The starting design was a 119-residue nanobody set against an Lrp/AsnC family transcriptional regulator from Alphaproteobacteria. All structures here are models, and each effect on binding comes from a computed interface score rather than an experiment.

Target: MALVFVQFRCTPGQTYDVANAIWDREVVSELYSTSGDYDLIAKVYIPEDQDVGHYLSSRLFDIPGIQRTLTTMTFKAF

Starting nanobody: QVQLQESGGGLVQAGGSLRLSCAASGFTGLIVVMGWYRQAPGKEREFVAAIWSFGTIRYADSVKGRFTISRDNAKNTVYLQMNSLKPEDTAVYYCAALELKFGLDSRYWGQGTQVTVSS

Backbone model:
Amino acid sequence: MALVFVQFRCTPGQTYDVANAIWDREVVSELYSTSGDYDLIAKVYIPEDQDVGHYLSSRLFDIPGIQRTLTTMTFKAF
Amino acid sequence: QVQLQESGGGLVQAGGSLRLSCAASGFTGLIVVMGWYRQAPGKEREFVAAIWSFGTIRYADSVKGRFTISRDNAKNTVYLQMNSLKPEDTAVYYCAALELKFGLDSRYWGQGTQVTVSS
């Protein structure tokens, strides 16, 4: 499993609805609300034989309240 | 900046057909998925169909077998062929696209096109 972190910017007023929708997809291991330019951050484990962009988009595209995501790749755990 | 231009909406009788189009322009990254949502008065916006650049296609259960999504990559245009239309298909149909740009994925929406199916 590869680990990535995904930050979500949500439509104003919809952050909790989006968080519930993301959680119900069972795609994230942890999900938090955050301050700053993004509203949520998630910890996501992805099978190493999967394209990260396709994996995330195929599971999250049907959530209309997600405006933008920023995916941070990881390479090595210490 | 990405712009989505929808066309093809209108009034049609139950059992009829319409074809929606959505053209994307102004992108600098990969449009990884394009698709359609709809919103009926007093209801939440719901997913209809999507086509990924890698060929994957997805439909909402309520439209399977009646709607067909296709894509013209040369024109960056997605089409929704809607057959056997029912009054419950009445909604504003929104084109949506996801642009992938080095880990930053942005979703864009069209202005919407009204589809009205009379009984």

Numbering runs sequentially along each chain, not by an antibody scheme. The nanobody's CDR3 lay along a target strand, with Gly103, Asp105 and Arg107 pairing backbone to backbone with target Thr71, Thr69 and Gln67. Arg107 also hydrogen-bonded to the backbone of the loop preceding that strand. From this loop, target Phe61 projected among the binder's Val33, Tyr37, Phe47, Ala50, Leu98 and Arg107. CDR2 covered the neighbouring target helix at His54, Ser57 and Ser58.

## Trial 1: R58K

Arg58 in CDR2 formed a salt bridge with target Asp62 and a hydrogen bond to the backbone of target Ser58. With lysine there, computed binding was about the same, and the starting design remained the incumbent. Lysine kept only the salt bridge, which suggests the hydrogen bond was dispensable.

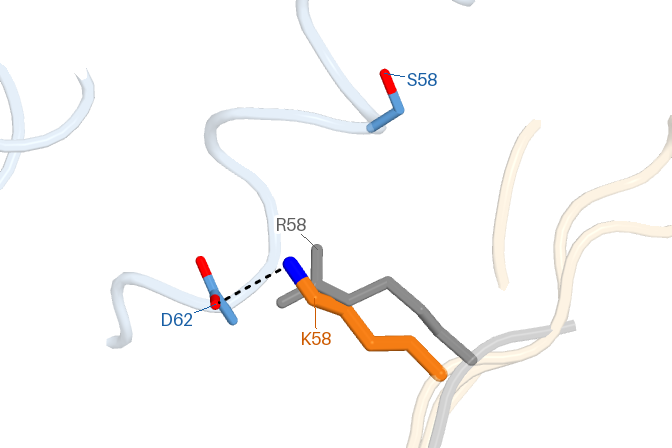
R58K beside target Ser58 and Asp62, with the old side chain in gray, the new one in orange and target residues in blue. Only one of the repeated predictions is pictured each time, with dashes for its possible hydrogen bonds; the text goes by what most predictions agree on, which may be fewer bonds.

## Trial 2: G103D

The binder's Gly103 paired with target Thr71 through the backbone. Aspartate left predicted affinity essentially unchanged and was not kept. It preserved the pairing and added contact with target Leu70, apparently for little net return.

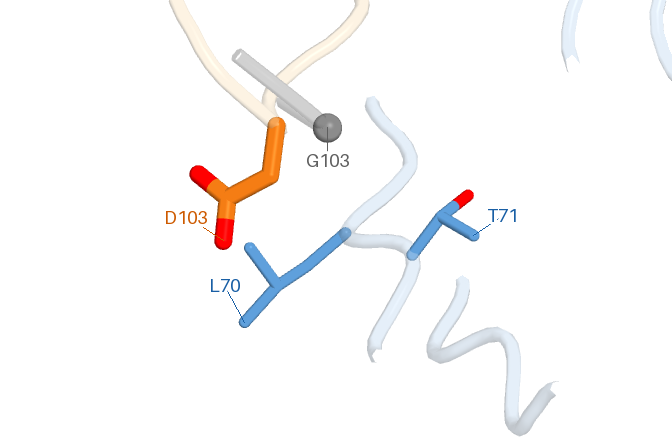
G103D beside target Leu70 and Thr71.

## Trial 3: S106T

Ser106 in CDR3 hydrogen-bonded to target Arg68. The modelled interaction got stronger with threonine, and this variant became the incumbent. The same bond persisted, so the contacts do not explain the gain. Possibly the branched side chain favored an extended backbone while still supplying a hydroxyl.

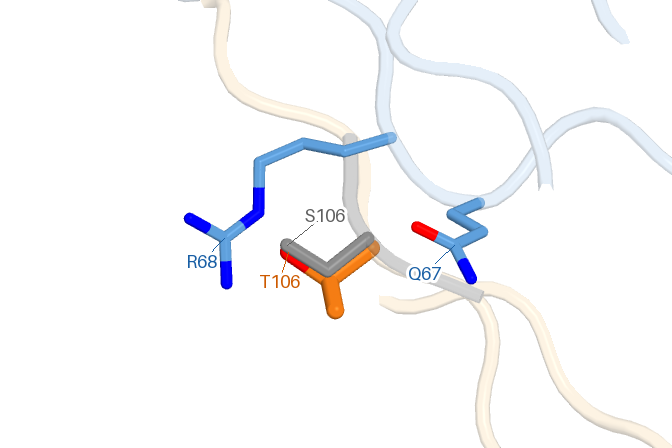
S106T with target Gln67 and Arg68.

## Trial 4: W52L

Trp52 in CDR2 lay against target His54, Ser57, Ser58 and Phe61, and hydrogen-bonded to Ser57. Predicted affinity fell steeply with leucine, and the incumbent stood. The variant could not be placed reliably on the target. Leucine probably lacks the broad, flat surface needed to cover this part of the helix.

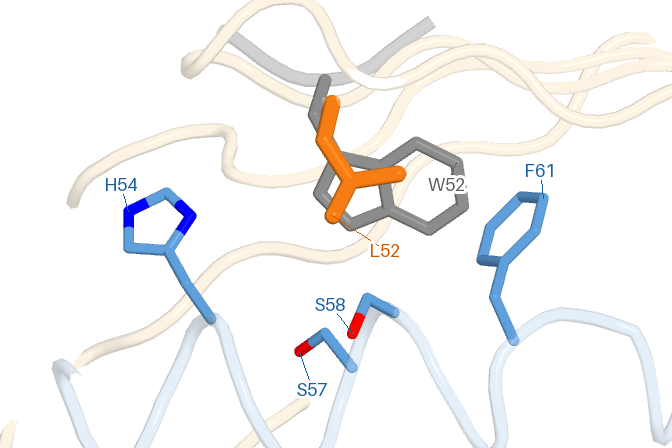
W52L with target His54, Ser57, Ser58 and Phe61.

## Trial 5: L104W

The binder's Leu104 rested against Arg68 and Leu70 on the target strand. Computed binding went down with tryptophan, so leucine stayed. No trustworthy pose emerged, but the indole may be too bulky to sit there without disturbing the strand pairing.

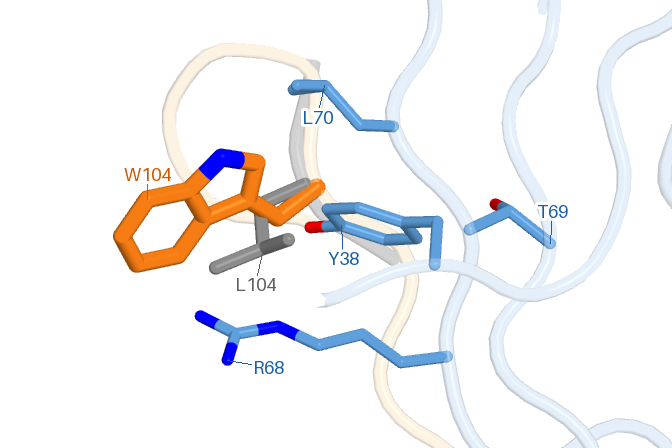
L104W near target Tyr38, Arg68, Thr69 and Leu70.

## Trial 6: G103P

Gly103 in CDR3 still offered only its backbone bond to target Thr71. Proline was superior by the score and was carried forward. It kept that bond and packed against target Leu70, while binder Phe102 gained contact with target Thr71 and Met73, and binder Asp105 lost a hydrogen bond to target Thr69. Aspartate had also reached Leu70 without benefit, so proline's rigidity or its nonpolar ring may have made the difference.

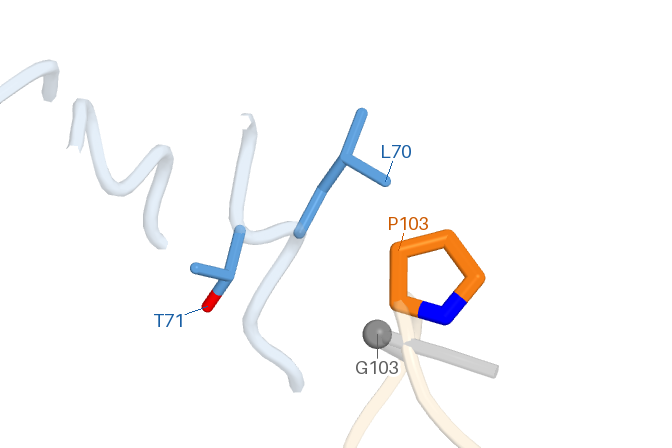
G103P beside target Leu70 and Thr71.

## Trial 7: P103D

The binder's new Pro103 touched target Leu70 and paired with target Thr71. Replacing it with aspartate weakened the modelled interaction, and proline was retained. Aspartate made both contacts, but the surroundings shifted: binder Leu98, Leu100 and Phe102 lost their packing against target Ser57, Gly53 and Thr71, respectively, while binder Thr56 gained a hydrogen bond to target His54. This fits the idea that proline helped position the rest of CDR3.

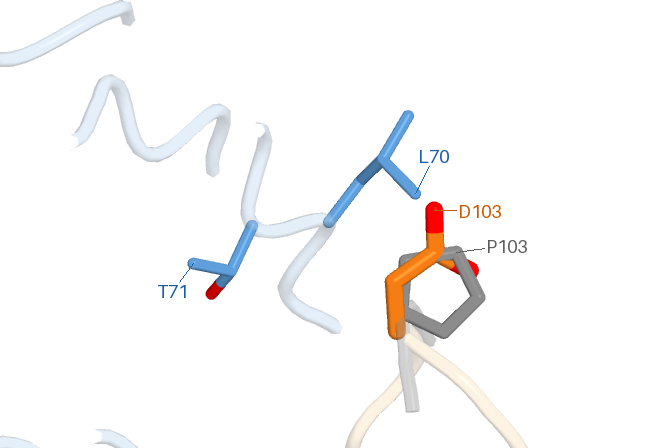
P103D beside target Leu70 and Thr71.

## Trial 8: W52F+R58K+D105F

In the incumbent, Trp52 contacted target Ser57, Ser58 and Phe61, Arg58 engaged target Ser58 and Asp62, and Asp105 paired with target Thr69. Together the mutations were expected to hurt binding, and none was kept. Phe52 preserved the packing but lost the hydrogen bond to Ser57, and Lys58 held the Ser58 backbone without the salt bridge. Phe105 stayed paired and reached target Gly53. Binder Arg107 also exchanged its packing on target Phe61 for a bond to the target's Pro64 backbone. Lost polar contacts may have mattered, but no single mutation can be blamed.

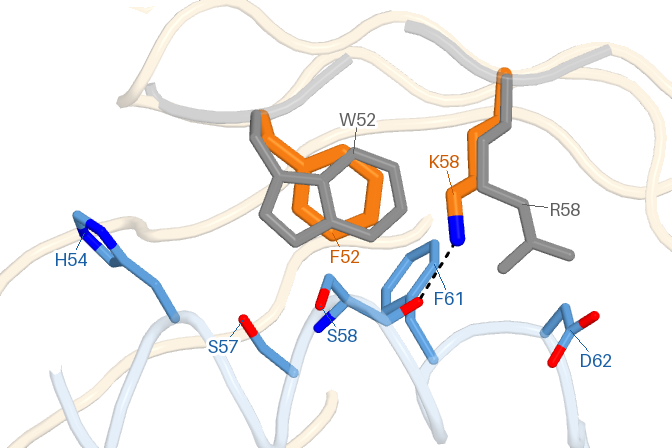
W52F and R58K with target His54, Ser57, Ser58, Phe61 and Asp62.

## Trial 9: F102D+P103G+D105F

Along CDR3, Phe102 lay on target Thr71 and Met73, Pro103 met target Leu70 and Thr71, and Asp105 paired with target Thr69. Computed binding went down sharply for the triple mutant, leaving the incumbent in place. There was no dependable pose to inspect. Removing an aromatic contact while loosening the backbone could have unsettled the loop, although the effects cannot be separated.

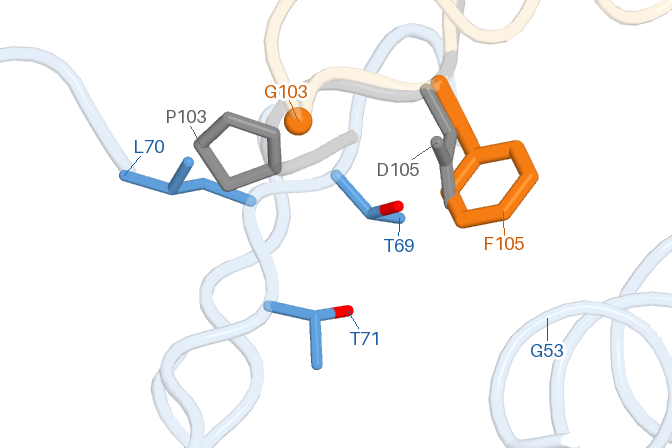
D105F and P103G with target Gly53, Thr69, Leu70 and Thr71.

## Trial 10: A50Y+T56H+T106Y

The binder's Ala50 sat against target Phe61, its Thr56 had no stable partner, and its Thr106 only grazed target Gln67 and Arg68 in this incumbent's model. The combination was far inferior by the score and was dropped. Its placement was uncertain. Tyrosine in place of the small Ala50 might crowd Phe61, but either of the other mutations could have contributed.

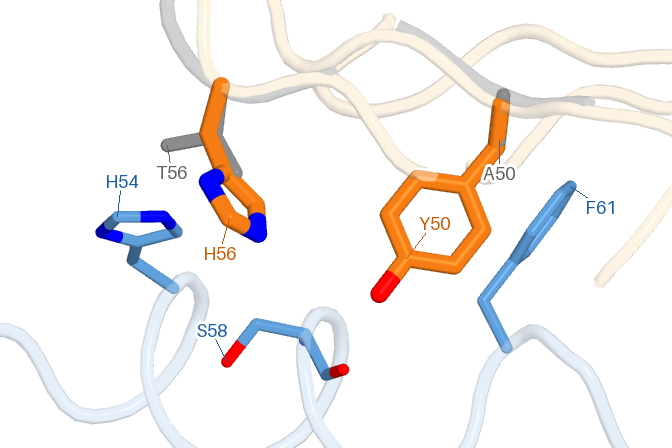
A50Y and T56H, laid onto the earlier design's pose, with target His54, Ser58 and Phe61.

## Trial 11: W52Q

Binder Trp52 spanned target Ser57, Ser58 and Phe61, with its hydrogen bond to Ser57. The modelled interaction became much weaker with glutamine, and tryptophan stayed. The variant found no convincing pose. Glutamine can donate a hydrogen bond and leucine is hydrophobic, yet neither sufficed, which points toward a need for the aromatic ring.

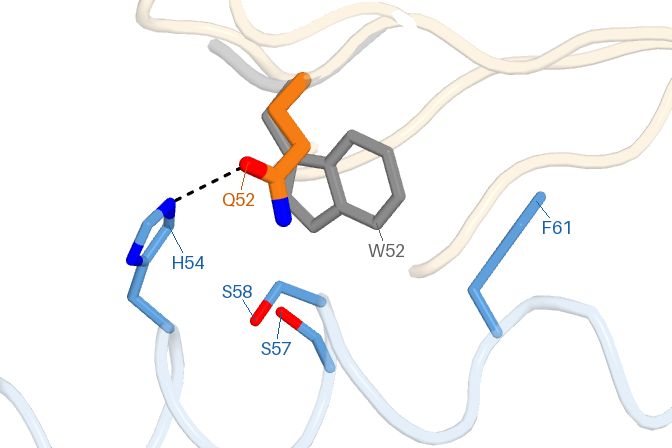
W52Q with target His54, Ser57, Ser58 and Phe61.

## Trial 12: F102Y

Phe102 in CDR3 contacted target Thr71 and Met73. Tyrosine made no appreciable difference to predicted affinity and was not adopted. It touched Met73 alone, so the packing on Thr71 was perhaps of little importance.

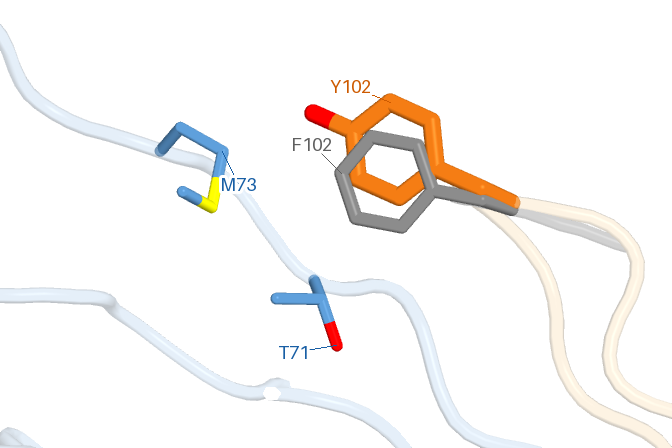
F102Y beside target Thr71 and Met73.

## Trial 13: R58K+A96V+P103D

The binder's Arg58 bonded to target Ser58 and Asp62, its Ala96 just brushed target Phe61, and its Pro103 met target Leu70 and Thr71. Predicted affinity rose, and all three mutations entered the incumbent. Lys58 kept the salt bridge, Val96 packed against Phe61, and Asp103 retained proline's contacts. Binder Tyr37 and Arg107 gained bonds to the target backbone at Ile63 and Leu60, respectively, and binder Thr56 bonded to target His54. Some packing by binder Tyr37, Leu98 and Leu100 was lost.

Alone, R58K had been neutral and P103D unfavorable, so a snugger fit around Phe61 is a plausible explanation. A96V was never tried by itself, however, and the gain belongs to the combination.

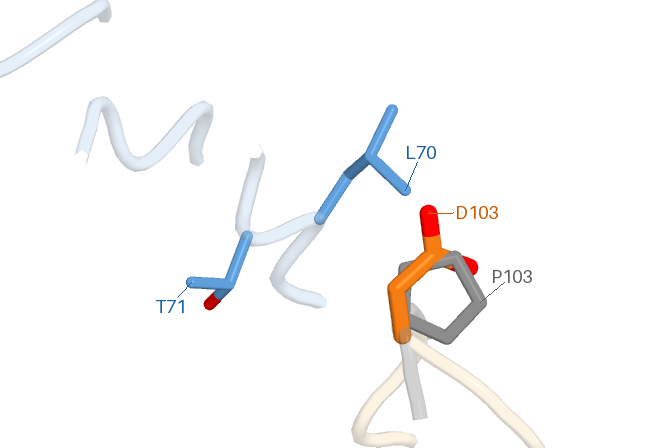
P103D, one mutation of the three, with target Leu70 and Thr71.

## Trial 14: T106V

Binder Thr106 hydrogen-bonded to target Arg68. Valine, similar in shape but lacking the hydroxyl, lowered computed binding and was set aside. It packed against Arg68 without the bond. Taken with the serine comparison, this suggests that the position benefits from branching and a hydroxyl together.

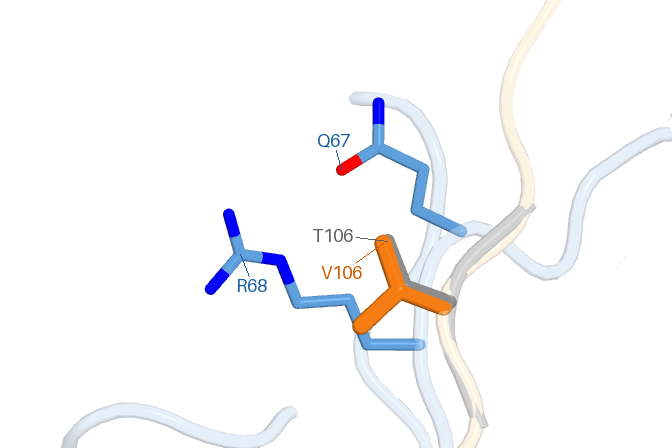
T106V with target Gln67 and Arg68.

## Trial 15: K58R+L104V+R107N

Binder Lys58 bridged to target Asp62, and binder Leu104 lay on target Arg68 and Leu70. Arg107 in CDR3 bonded to the target backbone at Leu60, Phe61, Ile63 and Ile66, packed against Phe61 and Ile66, and paired with Gln67. A large fall in predicted affinity followed the three mutations, and the incumbent held. Arg58 regained its bond to target Ser58 and Val104 kept leucine's partners, but Asn107 retained only the bonds to Ile66 and Gln67. Asparagine's shorter reach into the loop is a likely contributor, though it was not isolated.

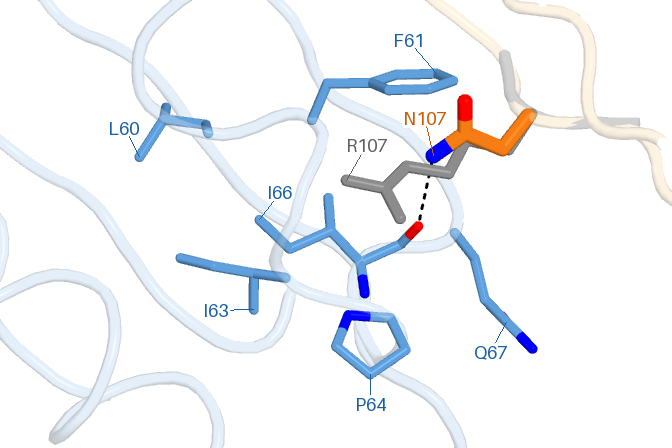
R107N with target Leu60, Phe61, Ile63, Pro64, Ile66 and Gln67.

## Trial 16: K58N+V96I+R107L

On the binder, Lys58 supplied the salt bridge to target Asp62, Val96 touched target Phe61, and Arg107 held the target loop's backbone. This set was expected to hurt binding severely and was not taken forward. No reliable complex was obtained. Leucine's side chain cannot donate hydrogen bonds, asparagine has no charge, and isoleucine might crowd Phe61, so any of the three could have played a part.

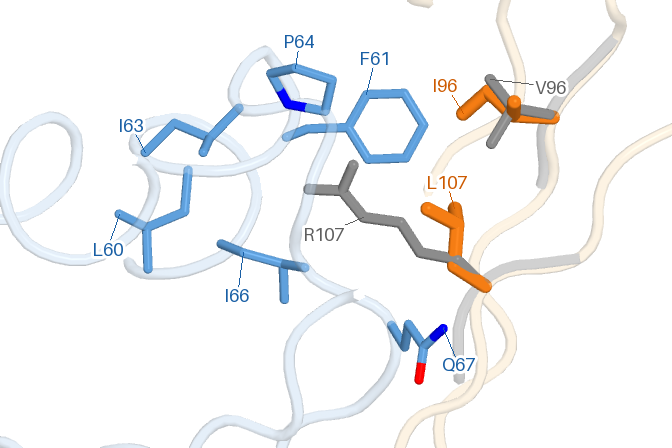
R107L and V96I, laid onto the earlier design's pose, with target Leu60, Phe61, Ile63, Pro64, Ile66 and Gln67.

## Trial 17: F54L

Phe54 in CDR2 made only glancing contact with target His54. Computed binding went up with leucine, which joined the incumbent. Leu54 packed against target Asp51 and His54, perhaps because a smaller side chain settled more easily there. Elsewhere, binder Asp105 gained a hydrogen bond to target Thr69, and binder Leu98 lost contact with target Phe61.

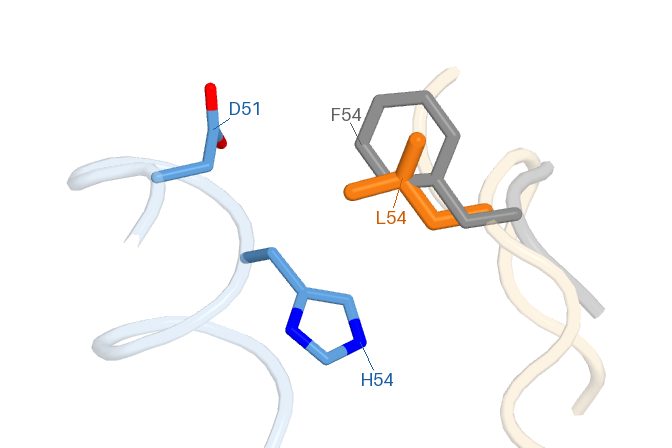
F54L beside target Asp51 and His54.

## Trial 18: L100H

By this point Leu100 in CDR3 had no persistent contact with the target. The histidine variant was superior by the score and became the incumbent. His100 had no steady partner either. Binder Leu98 regained target Phe61 while binder Phe47 lost it, and the bond just gained between binder Asp105 and target Thr69 disappeared. These contacts do not explain the gain, which may be an indirect effect on loop shape.

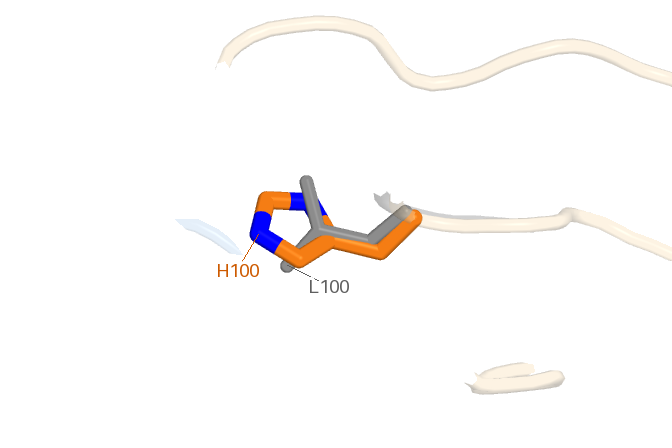
L100H, with no target residue close enough to be drawn.

## Trial 19: W52F

Binder Trp52 covered target His54, Ser57, Ser58 and Phe61 and hydrogen-bonded to Ser57. The modelled interaction was about as strong with phenylalanine, so the incumbent was unchanged. Phe52 kept all the packing partners without the hydrogen bond, while binder Phe47 regained target Phe61 and binder Lys58 bonded to the target's Ser58 backbone. Set beside leucine and glutamine, this suggests that the aromatic face matters more than the bond.

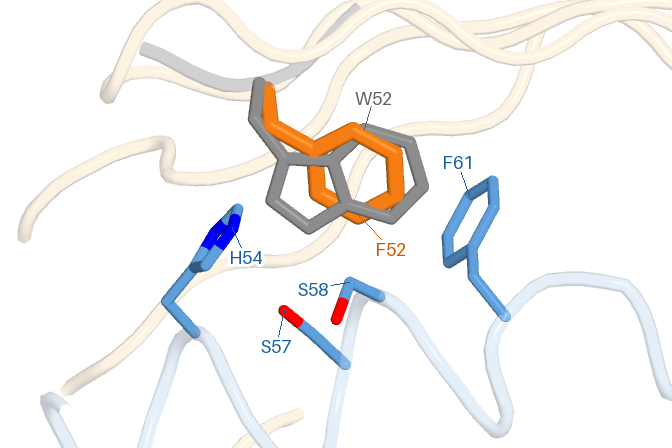
W52F with target His54, Ser57, Ser58 and Phe61.

## The final design and what the target wants

The best design was the incumbent from trial 18, carrying F54L+R58K+A96V+L100H+G103D+S106T relative to the start. Its predicted affinity was far higher than the starting design's, and its interface was modelled with confidence.

Final nanobody: QVQLQESGGGLVQAGGSLRLSCAASGFTGLIVVMGWYRQAPGKEREFVAAIWSLGTIKYADSVKGRFTISRDNAKNTVYLQMNSLKPEDTAVYYCVALEHKFDLDTRYWGQGTQVTVSS

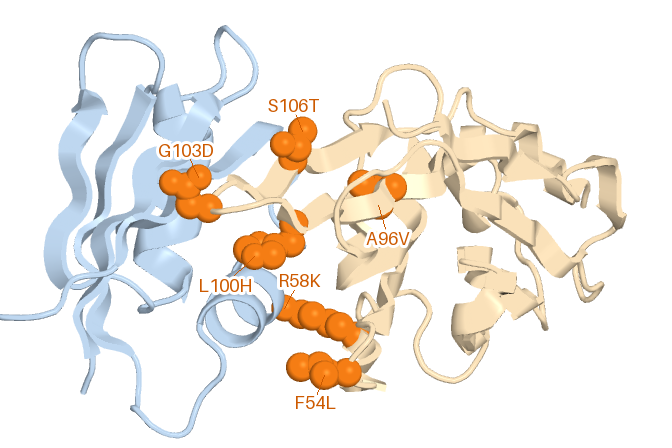
The whole final complex, with the target in pale blue, the binder in pale orange and side chains that differ from the start as orange spheres.

The predictions favor a CDR3 that pairs with the target strand at Gln67, Thr69 and Thr71. Along it, they favor leucine at binder position 104 against target Arg68 and Leu70, threonine at 106 to bond with Arg68, and arginine at 107 to reach the target loop's backbone, although that arginine was only ever replaced alongside other mutations. Position 103 depended on context: proline was best in single comparisons, yet aspartate was carried forward in a favorable combination.

Around target Phe61, the favored binder offers compact nonpolar side chains at Val33, Ala50, Val96 and Leu98, with its Tyr37 bonding to the target backbone. In CDR2, the predictions favor an aromatic ring at 52 against the helix, leucine over phenylalanine at 54, and either lysine or arginine at 58 facing target Asp62. They also prefer histidine to leucine at binder position 100, for no evident structural reason.

The changes they argue against are leucine or glutamine at binder position 52, tryptophan at 104 and loss of the hydroxyl at 106. With less certainty about the cause, they also disfavor combinations that remove Arg107, put a large ring at 50, or strip away Phe102 and Pro103 together.